The target is an RNA polymerase sigma-70 region 2 domain-containing protein from a Bacteroidota bacterium.

Target sequence: MMNQYNDWTDDDTRWVKRELAKRKRLVDELRSFGVDLEDIVQEVSIRVWRGLCRYDPTKASRETWMTRQLEFALRDIRRKIDRGKF

Starting nanobody, numbered sequentially: QVQLQESGGGLVQAGSSLRLACAATGSDFRILAMGWYRQAPGKQRGMVAIIKILGSIEYADSVKGRFTISRDNAKNTVYLQMNSLKPEDTATYYCHAKVVRELGGTPVNYDYWGQGTQVTVSS

This is the structural model for those sequences.
Amino acid sequence: MMNQYNDWTDDDTRWVKRELAKRKRLVDELRSFGVDLEDIVQEVSIRVWRGLCRYDPTKASRETWMTRQLEFALRDIRRKIDRGKF
Amino acid sequence: QVQLQESGGGLVQAGSSLRLACAATGSDFRILAMGWYRQAPGKQRGMVAIIKILGSIEYADSVKGRFTISRDNAKNTVYLQMNSLKPEDTATYYCHAKVVRELGGTPVNYDYWGQGTQVTVSS
């Protein structure tokens, strides 16, 4: 389950918050549907953490991989809201 | 418009269990959260349990450890498993949904309520 690359720290949570701040337009759009920021941070964090189980350091830096996972997570969150299935 | 149908209420003795269900039906809606509120005579309606679209759950302190909210994504249905019931749990239980609808391309949030189902716990 765990590998040496997916220990999650407070620094990683701060990183997620910083990256979401860079994507304000997208995050504000999600929030306009009534989704709380805290829930977005938590869901993105979980998805990035799960993605680290598949991280390969010979192909990308940890931060580059995490950024890709964060972007996929935001897209998936938006898709879930758009589908309207609870 | 959204319609909420509750079921599963009844009269039980203290220490018993009940399972409430609430199904959301209708068209042109997206559910952001569903949950349960309760109101005893002469009291304000209070939150019992809420589950949000991204999976976070909140419980009232008085029911933590005894009640469990869950969902069936395929059916737009939430359940409230109520264990170790006490007379203090006696109330009308209302399903609630926070819904977003896009009217003219603009998202607007709405609150919908079920008709309520009675739960009575005798000592």
């Amino acid at each position: 389950m765990m590998n040496q690359y997916n220990d999650w720290t407070d620094d990683d949570t701060r990183w997620v918050k910083r990256e979401l701040a860079k994507r304000k337009r997208l995050v504000d759009e999600l929030r306009s549907f009534g989704v709380d920021l805290e829930d977005i941070v938590q869901e993105v964090s979980i998805r990035v953490w799960r993605g680290l189980c598949r991280y390969d350091p010979t192909k990308a830096s940890r931060e580059t991989w995490m950024t890709r996972q964060l972007e996929f997570a935001l897209r998936d969150i938006r898709r879930k809201i758009d589908r309207g299935k609870f | 418009q959204v319609q909420l149908q509750e079921s599963g209420g009844g009269l039980v003795q203290a220490g018993s269990s009940l399972r409430l269900a609430c199904a959301a039906t209708g068209s042109d809606f997206r559910i952001l959260a569903m949950g349960w509120y309760r109101q005893a005579p002469g009291k304000q309606r209070g939150m019992v349990a809420i589950i949000k679209i991204l999976g976070s759950i909140e419980y009232a302190d008085s029911v933590k450890g005894r009640f469990t909210i869950s969902r069936d994504n395929a059916k737009n249905t939430v359940y409230l498993q109520m264990n170790s019931l006490k007379p203090e749990d006696t109330a009308t239980y209302y399903c609630h949904a926070k819904v977003v609808r896009e009217l003219g391309g603009t998202p607007v949030n709405y609150d919908y309520w079920g008709q309520g189902t009675q739960v009575t716990v005798s000592s």

All structures and binding effects described here were computed rather than measured.

The first variant changed binder Arg30 to Lys and Leu54 to Glu. Arg30 had formed a salt bridge with target Asp82, while Leu54 lay against target Val35, Asp39 and Ile77. Under this variant, interaction was predicted to be strongly disfavoured, and no reliable pose emerged. A carboxylate beside Asp39 may be costly, but the two replacements were not separated.

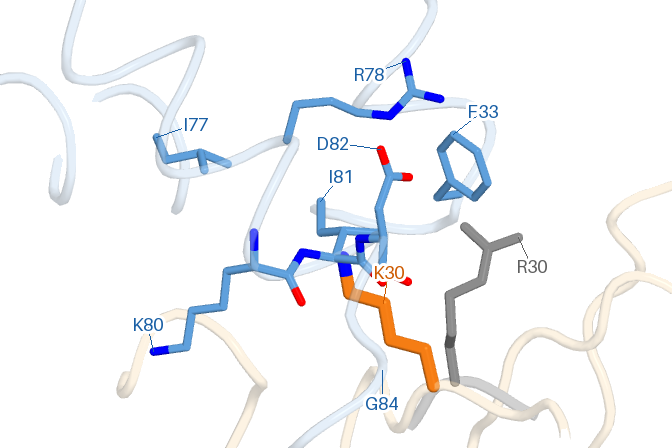
Arg30 to Lys on the earlier pose near target Ile81, Asp82 and Gly84, with the old side chain gray, the new orange and the target blue. The close-ups each come from a single predicted structure, whose polar contacts are dashed; the text counts only contacts that most of the models share.

Binder Leu32 to Gln came with Asn109 to Gln. The leucine had touched target Phe33 and Gly34, which the asparagine only grazed. Predicted affinity was similar to that of the running best. Gln32 still met Phe33 and Gln109 stayed peripheral, suggesting some tolerance here.

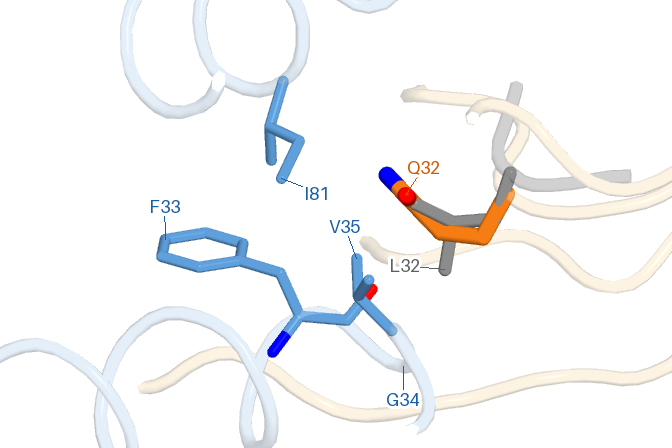
Leu32 to Gln beside target Phe33 and Gly34.

Binder Lys98 to Asn altered a CDR3 residue with no steady target contact. The computed verdict was reduced binding. The complex could not be placed reliably, and the contacts offered no explanation.

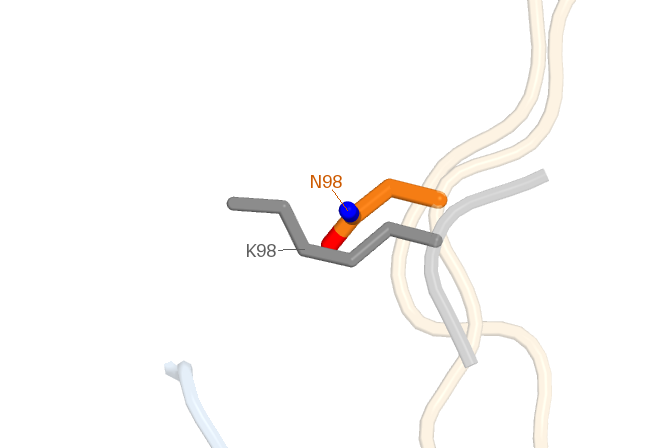
Lys98 to Asn, with no target residue close enough to draw.

Next came binder Met34 to Phe and Ser56 to Asn, where the methionine had touched target Phe86 and the serine had hydrogen-bonded to target Asp39. The pair made for a far worse predicted binder, without a dependable pose. Either larger side chain might have crowded its partner.

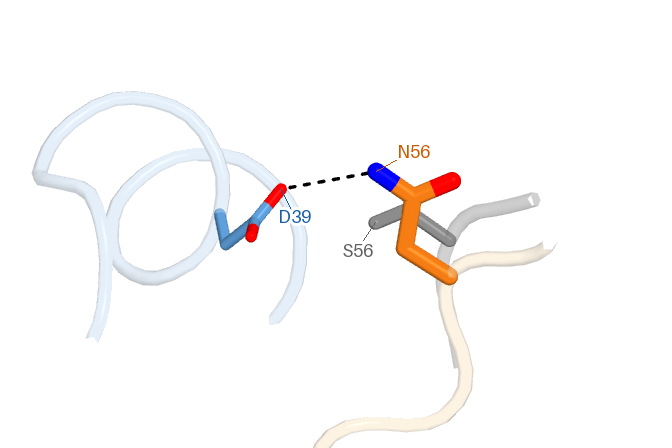
Ser56 to Asn beside target Asp39.

Binder Lys52 to Glu reversed a charge that had formed salt bridges with target Asp36 and Asp39. Its modelled effect was to reduce binding sharply. No convincing pose remained, probably because attraction to the two aspartates had become repulsion.

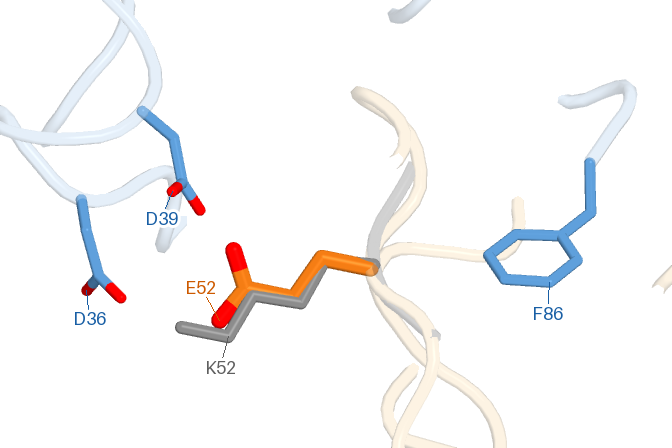
Lys52 to Glu on the earlier pose, near target Asp36, Asp39 and Phe86.

Binder Ile53 to Gln replaced a side chain nestled against target Lys80, Ile81 and Phe86. With glutamine there, interaction was predicted to be heavily disfavoured. The pose became uncertain, plausibly because an amide is poorly accommodated among these largely nonpolar surfaces.

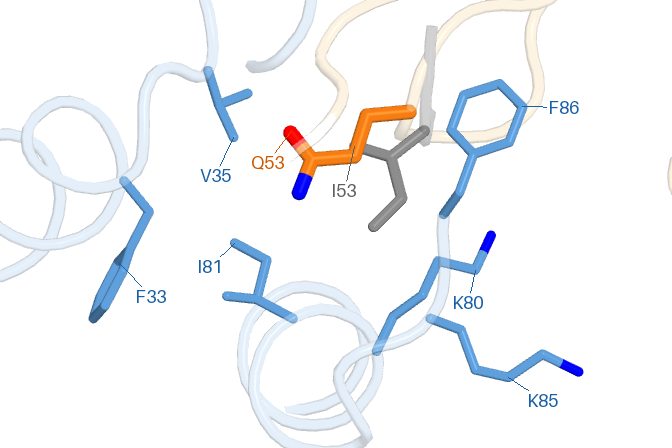
Ile53 to Gln among target Lys80, Ile81 and Phe86.

Binder Phe29 to Val was paired with Leu103 to Glu. Phe29 had only brushed target Gly84, and Leu103 had no steady contact. Predicted affinity was higher, and this variant became the running best. Neither position gained a contact, although binder Leu54 now reached target Glu43. The benefit may have been indirect and could not be assigned to either replacement.

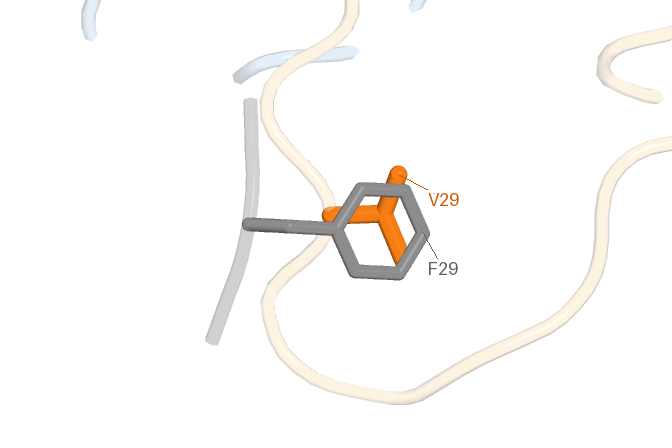
Phe29 to Val, with no target residue close enough to draw.

Binder Val99 to Thr added a hydroxyl at a position with no lasting target contact. The computed verdict was improved binding, and the replacement was carried forward. Thr99 made no steady contact either, but binder Lys98 and Asn109 gained hydrogen bonds to the backbone of target Gly34 and Phe33, respectively. Binder Arg30 also traded contact with target Phe33 for Asp82. The threonine may have subtly repositioned CDR3.

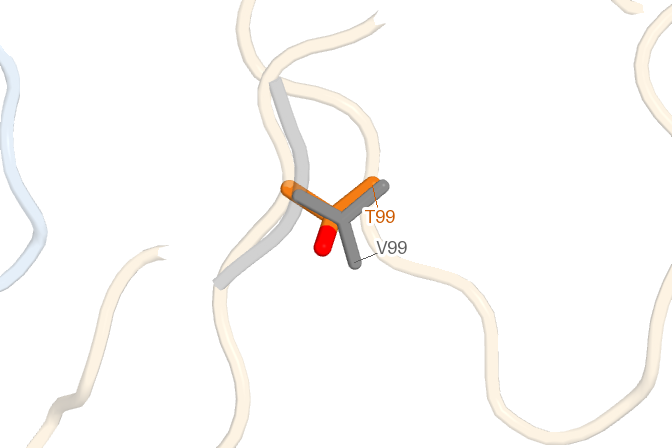
Val99 to Thr, with no target residue close enough to draw.

Binder Arg30 to Asn and Lys52 to Arg altered the salt-bridge partners of target Asp82 and of Asp36 and Asp39, respectively. Together they made for a worse predicted binder. Asn30 hydrogen-bonded to the backbone of target Ile81, but Arg52 barely reached the aspartates, and binder Arg71 lost its hydrogen bond to target Phe86. Losing the salt bridges at both positions probably outweighed the new bond.

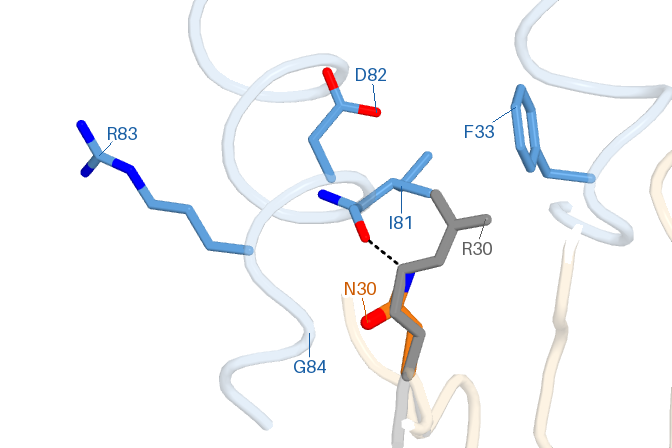
Arg30 to Asn near target Ile81, Asp82 and Gly84.

Binder Ile31 to Met accompanied Pro107 to Lys. Ile31 had rested on target Phe86, and Pro107 on target Ser32 and Phe33. What this did to predicted binding was to reduce it greatly. With no trustworthy pose, disturbance at either aromatic residue was a possible cause.

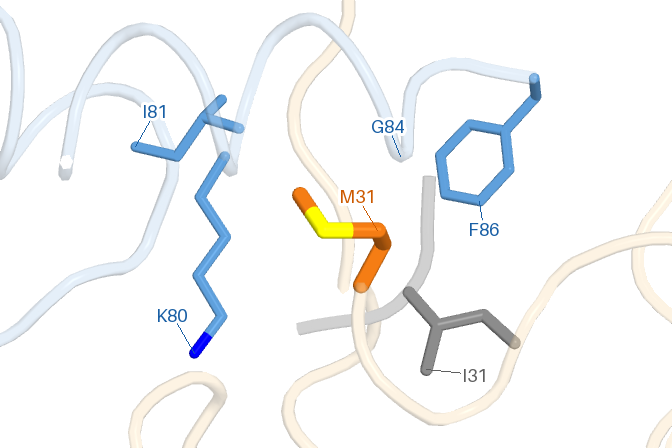
Ile31 to Met near target Ile81 and Phe86.

Binder Leu32 to Ile and Lys98 to Ser changed two neighbours of target Gly34, the leucine touching it and the lysine bonding to its backbone. Under this variant, predicted interaction was essentially unaffected. Ile32 kept its contact, while the hydrogen bond at 98 disappeared, as did those from binder Ile53 and Asn109 to target Lys80 and Phe33. These bonds were apparently dispensable or compensated.

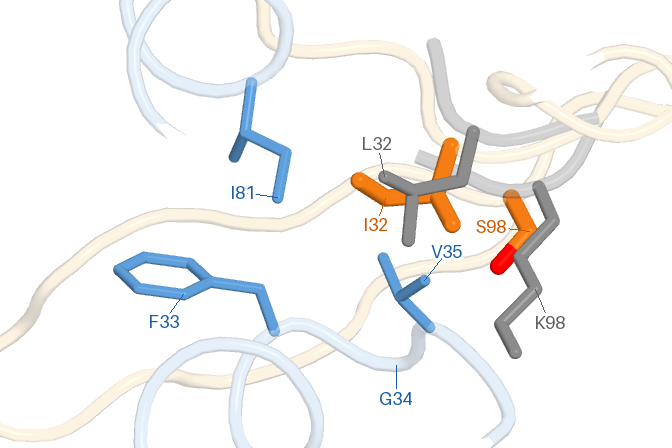
Leu32 to Ile beside target Phe33 and Gly34.

Binder Lys98 to Asn was then tried alone again, now that the lysine bonded to target Gly34. Predicted affinity was lower than for the running best. Asn98 made no steady contact, and the backbone bond between binder Ile53 and target Lys80 vanished. The serine variant had lost both bonds without penalty, so their loss was an incomplete explanation.

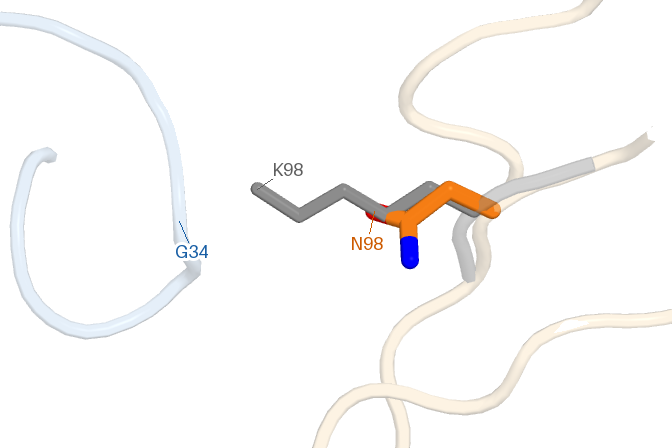
Lys98 to Asn near target Gly34.

Binder Ala33 to Val came with Leu54 to Pro. Ala33 had skimmed target Phe86, whereas Leu54 spanned target Val35, Asp39, Ile40, Glu43 and Ile77. The computed verdict was greatly reduced binding, with no credible pose. Proline could have sacrificed that broad contact and distorted CDR2, though crowding by valine was also possible.

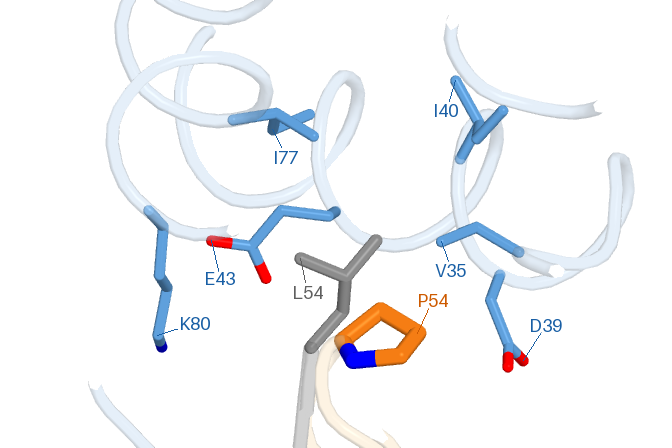
Leu54 to Pro on the earlier pose, near target Val35, Asp39, Ile40, Glu43 and Ile77.

Binder Leu32 to Met was combined with Pro107 to Lys, replacing contacts with target Gly34 and with Ser32 and Phe33, respectively. This made for a roughly unchanged predicted binder. Met32 reached target Phe33 and Ile81, and Lys107 kept proline's contacts while hydrogen-bonding to Ser32, perhaps offsetting hydrogen bonds lost elsewhere. Tolerance of Lys107 here cast suspicion on Met31 in the earlier pairing.

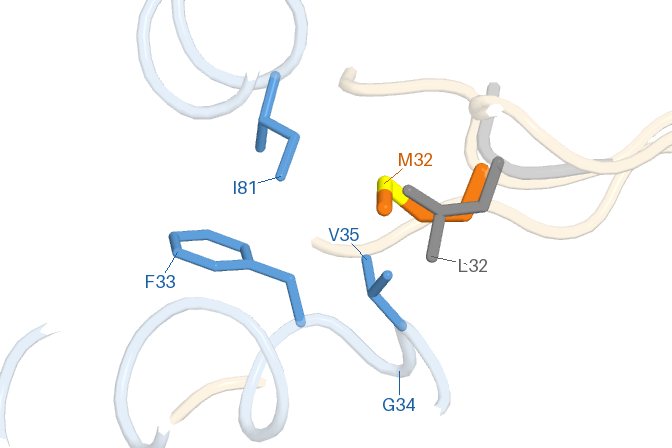
Leu32 to Met near target Phe33, Gly34 and Ile81.

Binder Val108 to Ile enlarged a residue without steady target contact. It did essentially nothing to modelled binding. The isoleucine also stayed clear, so its extra carbon presumably had nothing to engage.

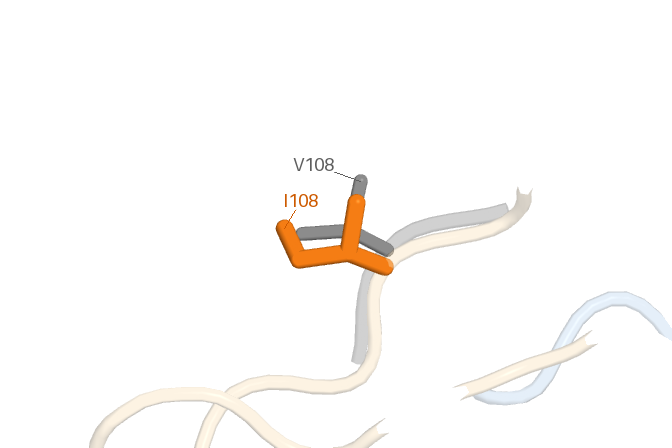
Val108 to Ile, with no target residue close enough to draw.

Binder Arg30 to Pro removed the side chain that touched target Gly84 and paired with Asp82. Interaction was predicted to be strongly disfavoured. Pro30 lay against target Ile81 and Gly84 but missed Asp82, and binder Lys98 lost its bond to target Gly34. Both the missing charge and a constrained CDR1 backbone may have contributed.

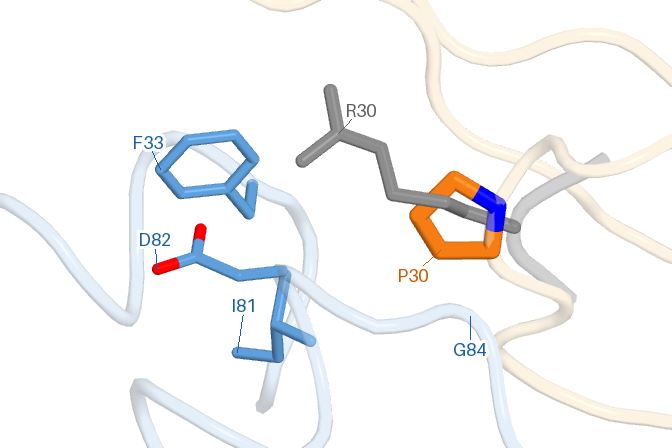
Arg30 to Pro near target Ile81, Asp82 and Gly84.

Binder Leu32 to Ile was next combined with Lys98 to Asn, again changing both partners of target Gly34. Predicted affinity was higher, making this the running best. Ile32 still touched Gly34 and Asn98 had no steady contact, which left the gain unexplained. Since asparagine alone had been unfavourable and Ile32 with serine neutral, the benefit seemed to depend on the combination.

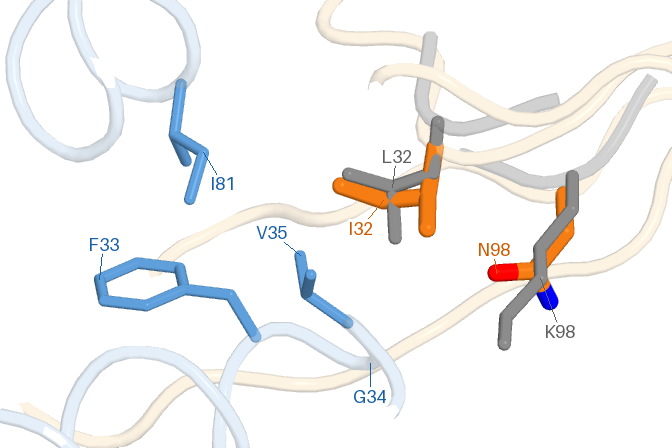
Leu32 to Ile with Lys98 to Asn, near target Phe33 and Gly34.

Binder Lys52 to Gln neutralised the partner of target Asp36 and Asp39. The computed verdict was much reduced binding. Gln52 only grazed target Asp39 and Phe86, and binder Leu54 lost target Ile40. Alongside the glutamate and arginine variants, this suggested a need for a precisely placed positive charge.

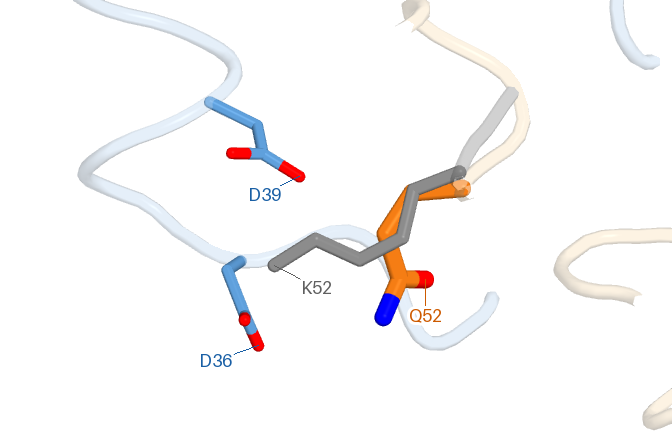
Lys52 to Gln near target Asp36 and Asp39.

Binder Ile53 to Leu reshaped the side chain against target Lys80, Ile81 and Phe86. It made for an essentially unchanged predicted binder and was not retained. Leu53 kept Ile81 and Phe86 but lost Lys80, and binder Arg71 no longer sat near that like charge. Given the glutamine result, hydrophobicity seemed to matter more than branching.

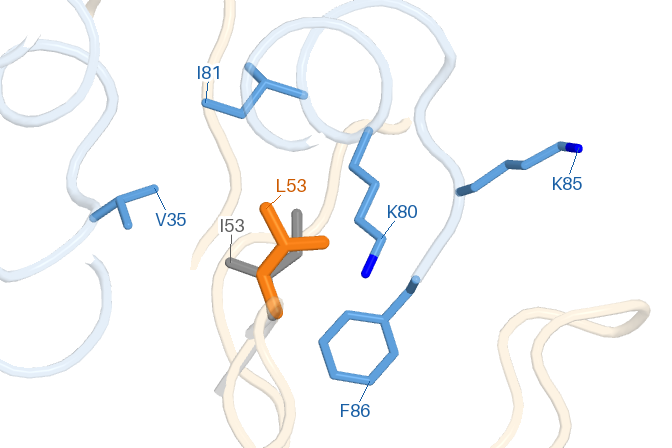
Ile53 to Leu among target Lys80, Ile81 and Phe86.

The best design overall carried Phe29 to Val, Leu32 to Ile, Lys98 to Asn, Val99 to Thr and Leu103 to Glu. It was predicted to bind far better than the starting nanobody, with a confidently modelled interface.

Final sequence: QVQLQESGGGLVQAGSSLRLACAATGSDVRIIAMGWYRQAPGKQRGMVAIIKILGSIEYADSVKGRFTISRDNAKNTVYLQMNSLKPEDTATYYCHANTVREEGGTPVNYDYWGQGTQVTVSS

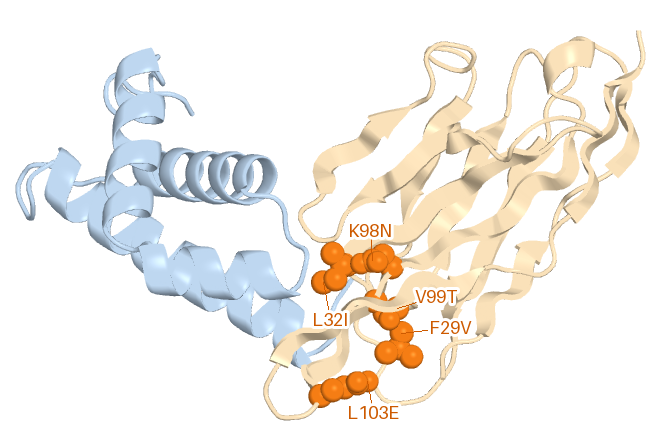
The final complex, with the target pale blue, the binder pale orange and the replaced side chains as orange spheres.

The predictions favoured a binder with lysine at 52 facing target Asp36 and Asp39, and an aliphatic residue at 53 against target Ile81 and Phe86. Arginine was preferred at binder position 30, beside target Asp82, although the final model showed contact there without a salt bridge. Binder Leu54 covered the patch around target Val35 and Ile77, Ile31 and Met34 helped enclose target Phe86, and Ser56 bonded to target Asp39. These four looked worth keeping, though each was changed only in a pair.

Around target Phe33 and Gly34, binder positions 32 and 107 accepted more variety, and the predicted gains came from this margin or from residues with little direct contact. The replacements to avoid were neutral or acidic residues at 52, a polar amide at 53, and proline at 30 and probably 54.